A valine on a loop of the target, a bacterial CBS domain-containing protein, marked this site: side chains from all three CDRs and the framework of the starting nanobody converged on it.

Target sequence: MNSIYEHMSSPVLFIGSELKAKDGIAKMIKNNISSLLVKKNGKYVGILTKTDWVDMVIKEVCDPNTVKVSETMVNPIIKIDMNETMAKASSLFEERYIRHLAVTRNDEIVGILSVKDLEKYYCQLHDKVGIAHY

Starting nanobody: EVQLVESGGGLVQPGGSLRLSCAASDYRFIINIMGWYRQAPGKGREFVAAITNGGTPRYADSVKGRFTISRDNSKNTVYLQMNSLRAEDTAVYYCAAIILSTQGSTYWGQGTQVTVSS

Backbone model:
């Protein structure tokens, strides 16, 4: 109920770091997801998100047709074990001032948890205790 | 907290040159994009130039061929070489840094005045 694996995005998909960011966005749209892991030389090195790409395009700081995944990804990846609590995840977001965590099972990345997932969890928690979002 | 410190502004005649610098004080984070925006009196802030951590530049059409952006990742510093300056380039120039790993994500300098006048 309060464990990360119950609230994380899974299964995870990935894209190569040298590909164009727009190809990652197209993959997200096709699969109805909002983020991808980024892979380079067999290792996960970052997280590409739809929101970050849209923000950079609106700010005019990159060419939406040519900018690479490696230039527009969250980097570095910060990890947390899937059996940790949502409260621990909340502490880590605040301590590290970050928005995304890679979720691991036995050191293998199996999901992604975002600050938005945390917000949803707290909304669900309020509903369960019968408080009218007070 | 990420702080951006700009320098290099000043008064210059039309056709002259200036070089802007901006250093980020926080080395804990990879800065995805560094760049420059400008704002003339009574106008909105507009994009000037940006450069990715991979070295890929982008320029506003109004400055292409006259301005050159570069960055030194080891110093978290971005530079804007401004040549062939025109009166229309007169503005406060703001350094910007985009750090996608952080909750704030976009950080701004305090601005440096560039004045192109006879």
């Amino acid at each position: 109920m309060n464990s990360i694996y119950e609230h994380m995005s899974s299964p995870v998909l990935f894209i190569g770091s040298e590909l164009k960011a727009k190809d990652g966005i197209a993959k997200m749209i096709k699969n109805n997801i909002s983020s991808l892991l980024v892979k380079k030389n067999g290792k996960y090195v970052g997280i590409l998100t739809k929101t970050d790409w849209v923000d950079m395009v609106i700010k005019e700081v990159c060419d939406p047709n040519t900018v690479k995944v490696s230039e527009t990804m969250v980097n570095p990846i910060i990890k947390i074990d899937m059996n940790e609590t949502m409260a621990k995840a909340s502490s880590l977001f605040e301590e590290r001032y970050i928005r995304h965590l890679a979720v691991t099972r036995n050191d293998e990345i199996v999901g992604i948890l975002s600050v938005k997932d945390l917000e949803k969890y707290y909304c669900q928690l309020h509903d369960k205790v019968g408080i009218a979002h007070y | 907290e990420v702080q951006l410190v700009e320098s290099g502004g000043g008064l210059v005649q039309p056709g002259g040159s200036l070089r802007l610098s901006c250093a980020a004080s926080d080395y804990r984070f990879i800065i995805n994009i560094m760049g420059w925006y400008r704002q003339a009196p009574g106008k909105g802030r507009e994009f000037v130039a940006a450069i990715t951590n991979g070295g890929t530049p982008r320029y506003a059409d109004s400055v292409k061929g006259r301005f050159t952006i570069s960055r030194d990742n080891s110093k978290n510093t971005v530079y804007l070489q401004m040549n062939s300056l025109r009166a229309e380039d007169t503005a406060v120039y703001y350094c910007a840094a985009i750090i996608l790993s952080t909750q704030g994500s976009t950080y701004w300098g305090q601005g440096t005045q560039v004045t192109v006048s006879s």

That residue was Val61. Nearby, the binder's CDR2 hydrogen-bonded to target Glu71, while CDR3 reached across target Met56 to Tyr97, Ile98 and Arg99. Numbering runs sequentially along each chain, without an antibody scheme, and all mutations were in the binder. Every structure and binding outcome here was computed, and none was tested experimentally.

## Trial 1: Proline in CDR3

With p.Tyr107Pro, predicted binding was greatly reduced from the starting baseline. The tyrosine had only grazed target Tyr97, and proline made no lasting contact. Elsewhere, CDR3 lost packing on target Val74 and Tyr97, suggesting that proline's constrained backbone disturbed the loop.

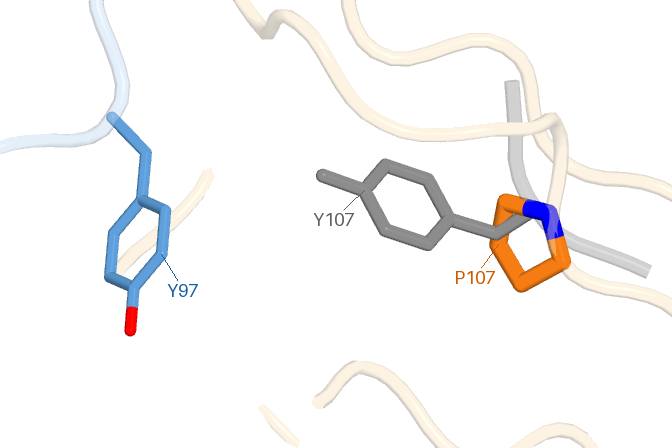
The p.Tyr107Pro mutation near target Tyr97, with the old side chain in gray, the new in orange and the target in blue. Each close-up shows one of several predicted models, with close polar atoms joined by dashes; the description keeps to bonds found in a majority of the models.

## Trial 2: One mutation per CDR

Together, p.Asn32Thr, p.Arg58Ile and p.Ser101Ile ranked far worse than the baseline. Binder Asn32 and Arg58 had hydrogen-bonded to the target backbone at Met73 and Glu60, respectively. An isoleucine side chain cannot form such a bond, but the variant could not be placed reliably, so the cause remained open.

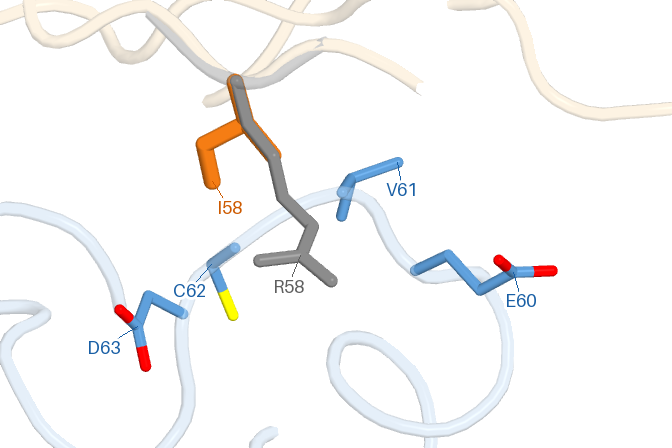
The p.Arg58Ile mutation, overlaid on the baseline pose beside target Glu60 to Asp63.

## Trial 3: Charges in CDR3

The variant carrying p.Ile98Asp, p.Ser101Lys and p.Gln103Tyr was predicted to bind far more weakly. Binder Ile98 had rested against target Val61, and binder Gln103 had hydrogen-bonded to the backbone of target Phe93 and Ile98. Burying aspartate against valine would plausibly be costly, though no dependable model of the complex emerged.

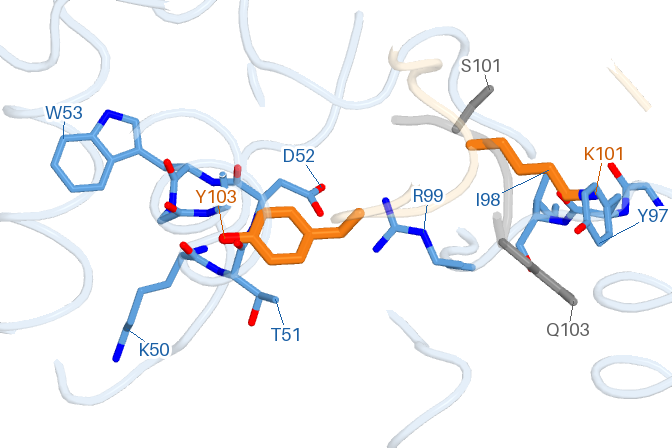
The p.Gln103Tyr and p.Ser101Lys mutations, overlaid on the baseline pose near target Asp52, Tyr97 and Arg99.

## Trial 4: Tryptophan at position 50

On its own, p.Ala50Trp was expected to reduce affinity sharply. Alanine's methyl group had sat directly against target Val61. The variant had no convincing binding orientation, probably because the indole ring did not fit that space.

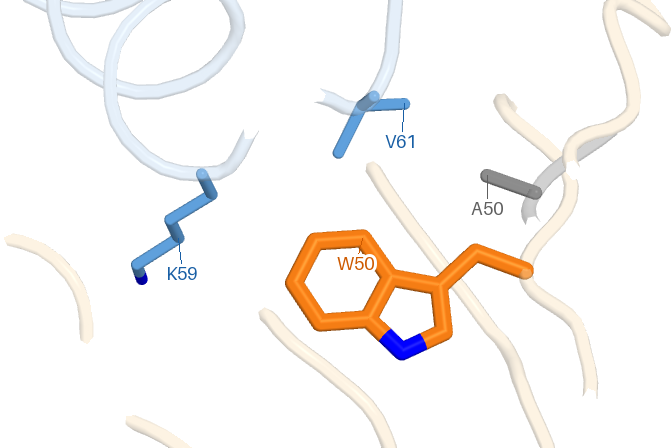
The p.Ala50Trp mutation with target Lys59 and Val61.

## Trial 5: Positions 30 and 107

Pairing p.Ile30Leu with p.Tyr107Ser reduced predicted binding. Leucine merely brushed target Asn75, where isoleucine had packed, and serine gave up the faint contact with target Tyr97. Binder Phe29 gained packing on target Pro76, but CDR3 lost hydrogen bonds to target Ile98 and Arg99. As in trial 1, binder Tyr107 may have been supporting its loop.

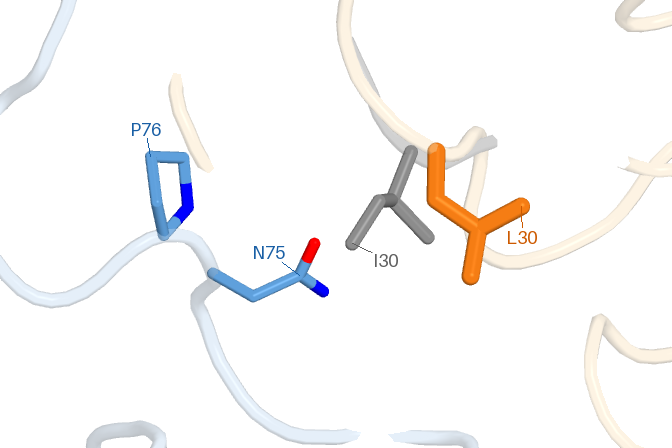
The p.Ile30Leu mutation beside target Asn75 and Pro76.

## Trial 6: Small CDR3 side chains

Combining p.Ser101Asn, p.Thr102Val and p.Thr106Ser left predicted binding essentially unchanged. Binder Asn101 formed new hydrogen bonds with target Asp52, Arg99 and His100, while positions 102 and 106 kept their hydrogen bonds but stopped packing on target Tyr97 and Lys59. Gains and losses may have cancelled, and the starting design remained the baseline.

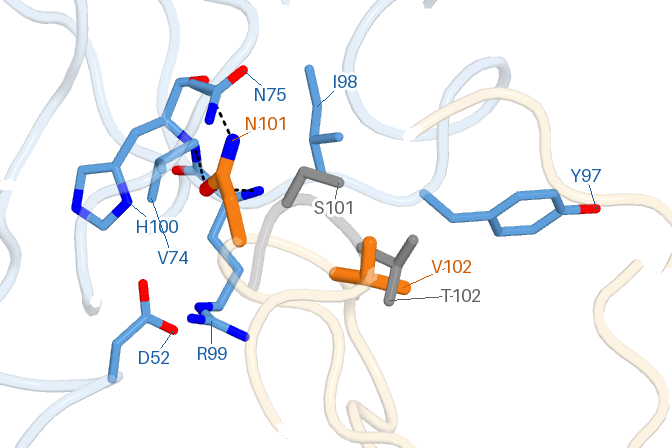
The p.Ser101Asn and p.Thr102Val mutations among target Asp52, Tyr97, Arg99 and His100.

## Trial 7: Histidines in CDR2

The design with p.Thr52His and p.Arg58His ranked worse. The rings still lay against the target, His52 at Glu71 and His58 along Val61 to Asp63, but the original hydrogen bonds to target Glu71 and Glu60 disappeared. Binder Asn32 also released target Met73, and new contacts elsewhere apparently did not compensate.

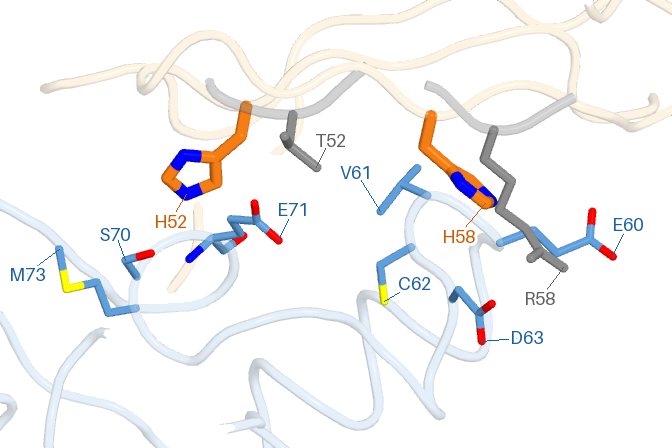
The p.Arg58His and p.Thr52His mutations with target Glu60 to Asp63 and Glu71.

## Trial 8: Positions 32, 58 and 107

Introducing p.Asn32Ile, p.Arg58Gln and p.Tyr107Asp greatly reduced predicted binding. The set replaced side chains that had bonded to target Met73 and Glu60, along with the tyrosine implicated in trial 1. The modelled complex was too uncertain to separate their effects.

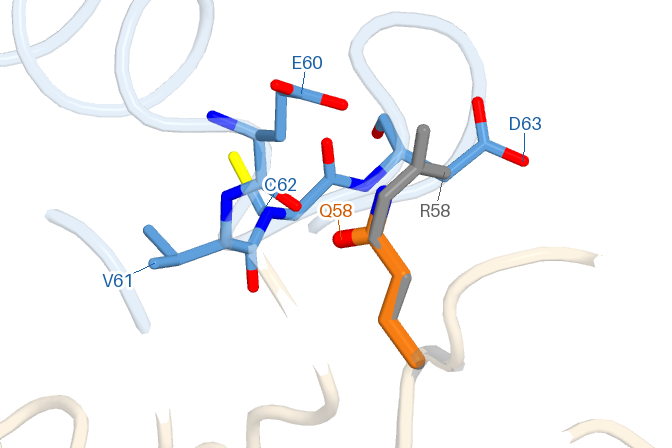
The p.Arg58Gln mutation, superposed on the baseline pose near target Glu60 to Asp63.

## Trial 9: Shorter side chains

With p.Ile33Val and p.Arg58Asn, the nanobody was predicted to bind more tightly. Binder Val33 stayed on target Val61 but no longer reached Met56. Binder Asn58 reproduced arginine's hydrogen bond to the target's Glu60 backbone and its packing on Val61 and Cys62. The contacts did not explain the gain, although they showed that a neutral amide could fill arginine's role. Both mutations entered the baseline.

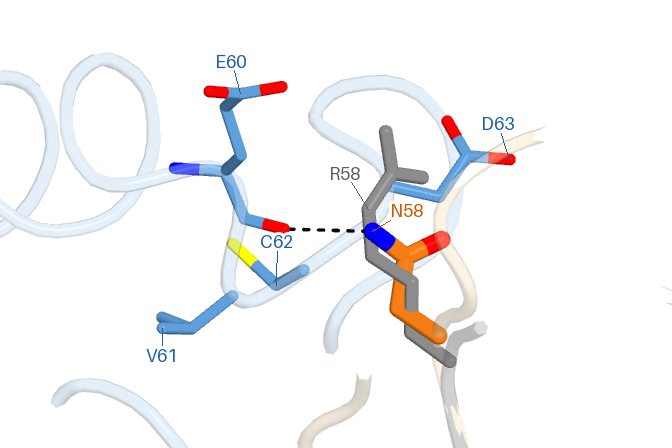
The p.Arg58Asn mutation beside target Glu60, Val61, Cys62 and Asp63.

## Trial 10: Glutamate at position 54

The single mutation p.Gly54Glu was expected to enhance affinity. Glycine had scarcely met target Glu71, whereas glutamate packed against it, formed a salt bridge with target Lys68 and hydrogen-bonded to target Ser70. These gains seemed to outweigh the like charge of Glu71 and a lost bond between its backbone and binder Asn32. The mutation was carried forward.

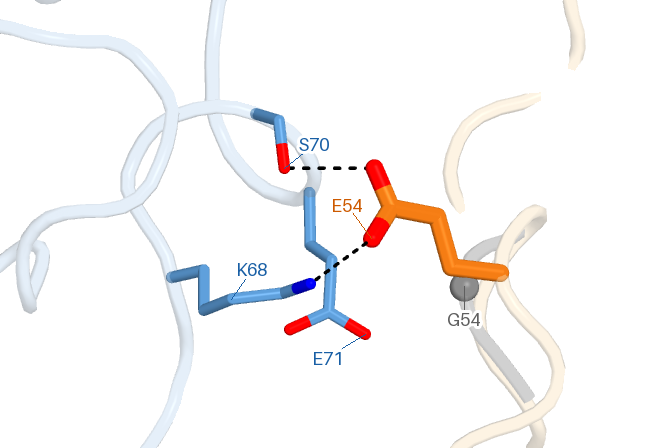
The p.Gly54Glu mutation with target Lys68, Ser70 and Glu71.

## Trial 11: Positions 29, 102 and 103

Adding p.Phe29Tyr, p.Thr102Leu and p.Gln103Arg improved predicted binding. Binder Arg103 preserved glutamine's hydrogen bonds to the backbone of target Phe93 and Ile98 and added a salt bridge to target Glu94. Binder Leu102 still packed on target Tyr97, while a backbone bond to target Arg99 passed from position 102 to 103. Binder Tyr29 made no persistent contact. The salt bridge was a plausible contributor, but was not isolated here. All three mutations joined the baseline.

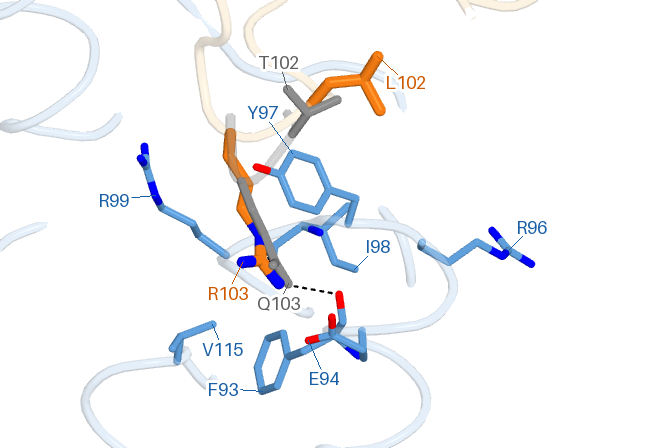
The p.Gln103Arg and p.Thr102Leu mutations near target Phe93, Glu94 and Tyr97 to Arg99.

## Trial 12: Amides and a tryptophan

The combination of p.Thr56Asn, p.Asn58Gln and p.Ile98Trp ranked far worse. Binder Asn56 kept the bond to target Glu71, but position 58 switched its hydrogen bond from target Glu60 to Cys62. Binder Trp98 spread over target Lys59 and Val61, while binder Phe47 and Gln58 came away from that valine. Added bulk may have loosened the fit around it.

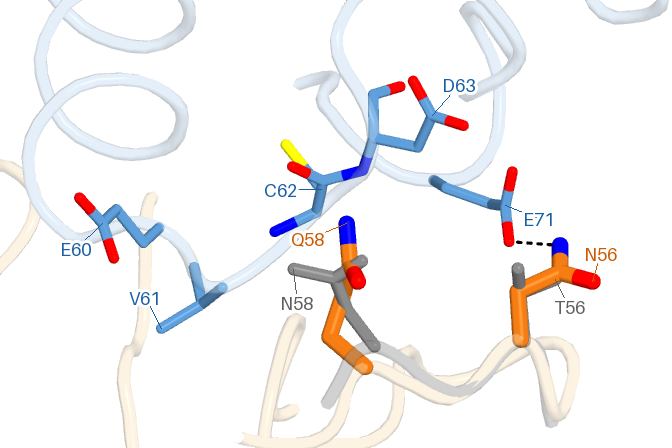
The p.Asn58Gln and p.Thr56Asn mutations with target Glu60 to Asp63 and Glu71.

## Trial 13: Ionizable side chains

After p.Thr52His, p.Asn58Lys and p.Thr106Asp, the design was predicted to bind much more weakly. Binder Lys58 retained asparagine's contacts, and binder Asp106 formed a salt bridge with target Lys59, though close to the target's negatively charged Asp55. The nanobody shifted, losing the hydrogen bond from position 52 to target Glu71 and the links from its Glu54 to target Lys68 and Ser70. Those losses probably outweighed the new ion pair.

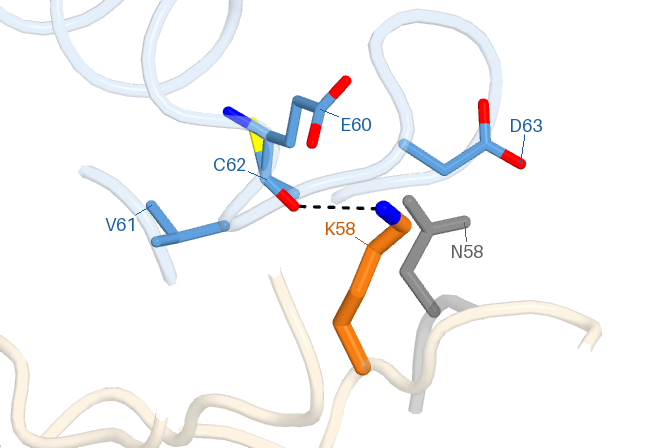
The p.Asn58Lys mutation alongside target Glu60 to Asp63.

## Trial 14: Positions 52 and 54

Together, p.Thr52Val and p.Glu54Lys were expected to reduce affinity. Valine, shaped like threonine but lacking its hydroxyl, touched target Glu71 without hydrogen bonding. Lysine forfeited the interactions with target Lys68 and Ser70 and approached another positive charge, target Lys40. Either mutation could have been responsible.

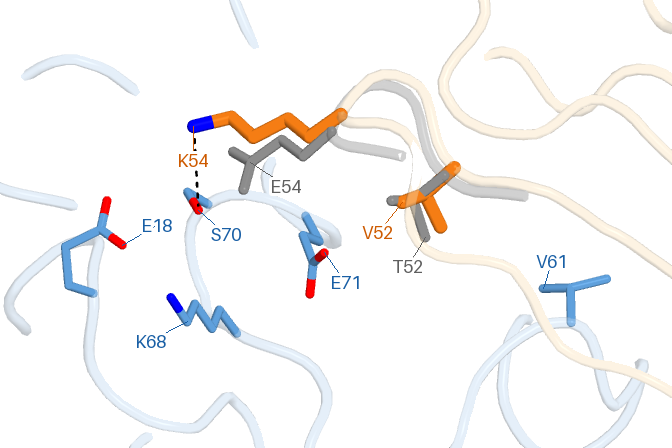
The p.Glu54Lys and p.Thr52Val mutations near target Lys68, Ser70 and Glu71.

## Trial 15: Proline at position 103

Predicted binding was reduced by p.Arg103Pro. Proline still leaned on target Tyr97 and Arg99, but lacked the salt bridge to target Glu94 and the bonds to target Phe93 and Ile98. Binder Leu100 and Leu102 gained backbone hydrogen bonds to target Arg99, which perhaps softened the loss.

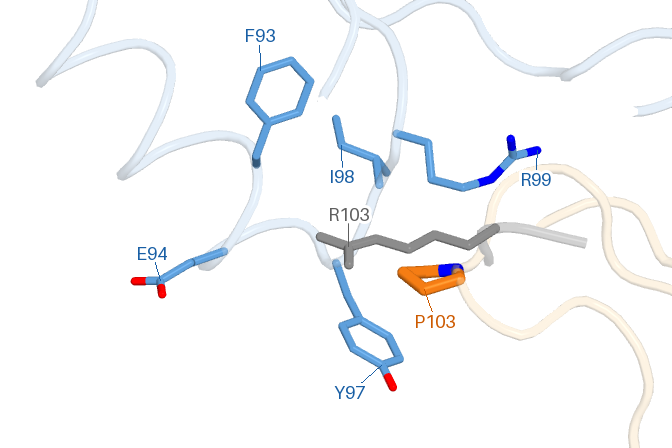
The p.Arg103Pro mutation with target Phe93, Glu94 and Tyr97 to Arg99.

## Trial 16: Nonpolar replacements

The variant with p.Asn32Ile, p.Thr56Val and p.Leu102Met ranked far worse. Nonpolar side chains at positions 32 and 56 could not hydrogen-bond to target Met73 and Glu71, which may have unseated the nanobody. It adopted a different pose, with its Ile32 against target Ile29 and its Val56 and Met102 making no stable contact.

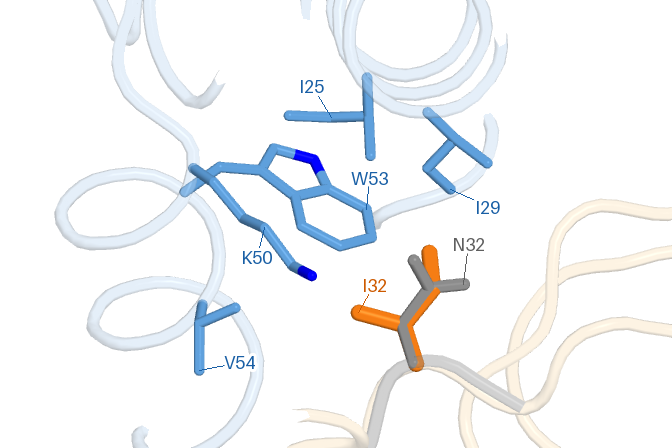
The p.Asn32Ile mutation near target Ile25, Ile29 and Trp53, with the baseline binder overlaid on the new pose.

## Trial 17: Rings in CDR3

With p.Leu100Tyr and p.Leu102Pro, predicted binding was sharply reduced. Binder Tyr100 hydrogen-bonded to target Asp55 and Met56 but abandoned leucine's packing on target Thr72, Met73 and Val74. Binder Pro102 lay along target Tyr97 to Arg99, yet its neighbour Arg103 lost its bonds to target Phe93, Glu94 and Ile98. Either ring might have reshaped the loop.

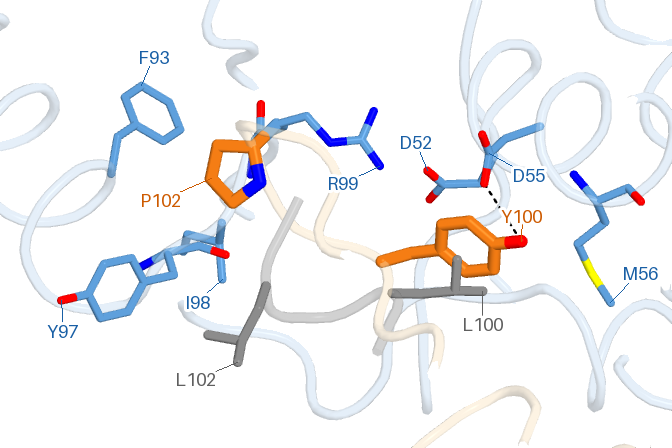
The p.Leu100Tyr and p.Leu102Pro mutations among target Asp52, Asp55, Met56 and Tyr97 to Arg99.

## What the predictions favored

The best design came from trial 11 and carried p.Phe29Tyr, p.Ile33Val, p.Gly54Glu, p.Arg58Asn, p.Thr102Leu and p.Gln103Arg. It ranked far better than the start, and its interface was predicted with confidence.

Final nanobody: EVQLVESGGGLVQPGGSLRLSCAASDYRYIINVMGWYRQAPGKGREFVAAITNEGTPNYADSVKGRFTISRDNSKNTVYLQMNSLRAEDTAVYYCAAIILSLRGSTYWGQGTQVTVSS

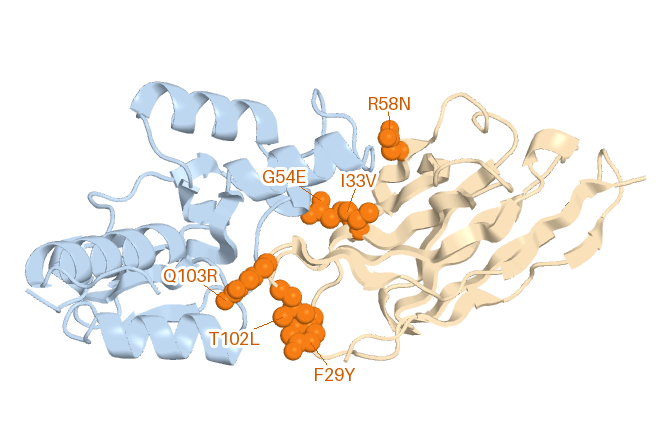
The whole final complex, with the target in pale blue, the binder in pale orange and the side chains that differ from the start as orange spheres.

Around target Val61, the predictions favored a close nonpolar fit from binder Val33, Phe47, Ala50 and Ile98. Polar side chains secured the surrounding target backbone: binder Tyr37 at Lys59, Asn58 at Glu60 and Asn32 at Met73. In CDR2, the preferred arrangement offered the hydroxyls of Thr52 and Thr56 to target Glu71, and an acid at position 54 to target Lys68 and Ser70. In CDR3, it placed aliphatic Leu100 between target Met56 and Val74, Leu102 on target Tyr97, and a long cationic donor, Arg103, within reach of target Glu94 and the nearby backbone.

Single mutations argued against tryptophan at binder position 50 and proline at 103 or 107. Combined mutations argued, less directly, against replacing Asn32 or Thr52, putting charge or bulk at 98, reversing the charge at 54, or enlarging Leu100. Overall, the predictions favored adding complementary charges while preserving the fit around target Val61 and the hydrogen bonds flanking it.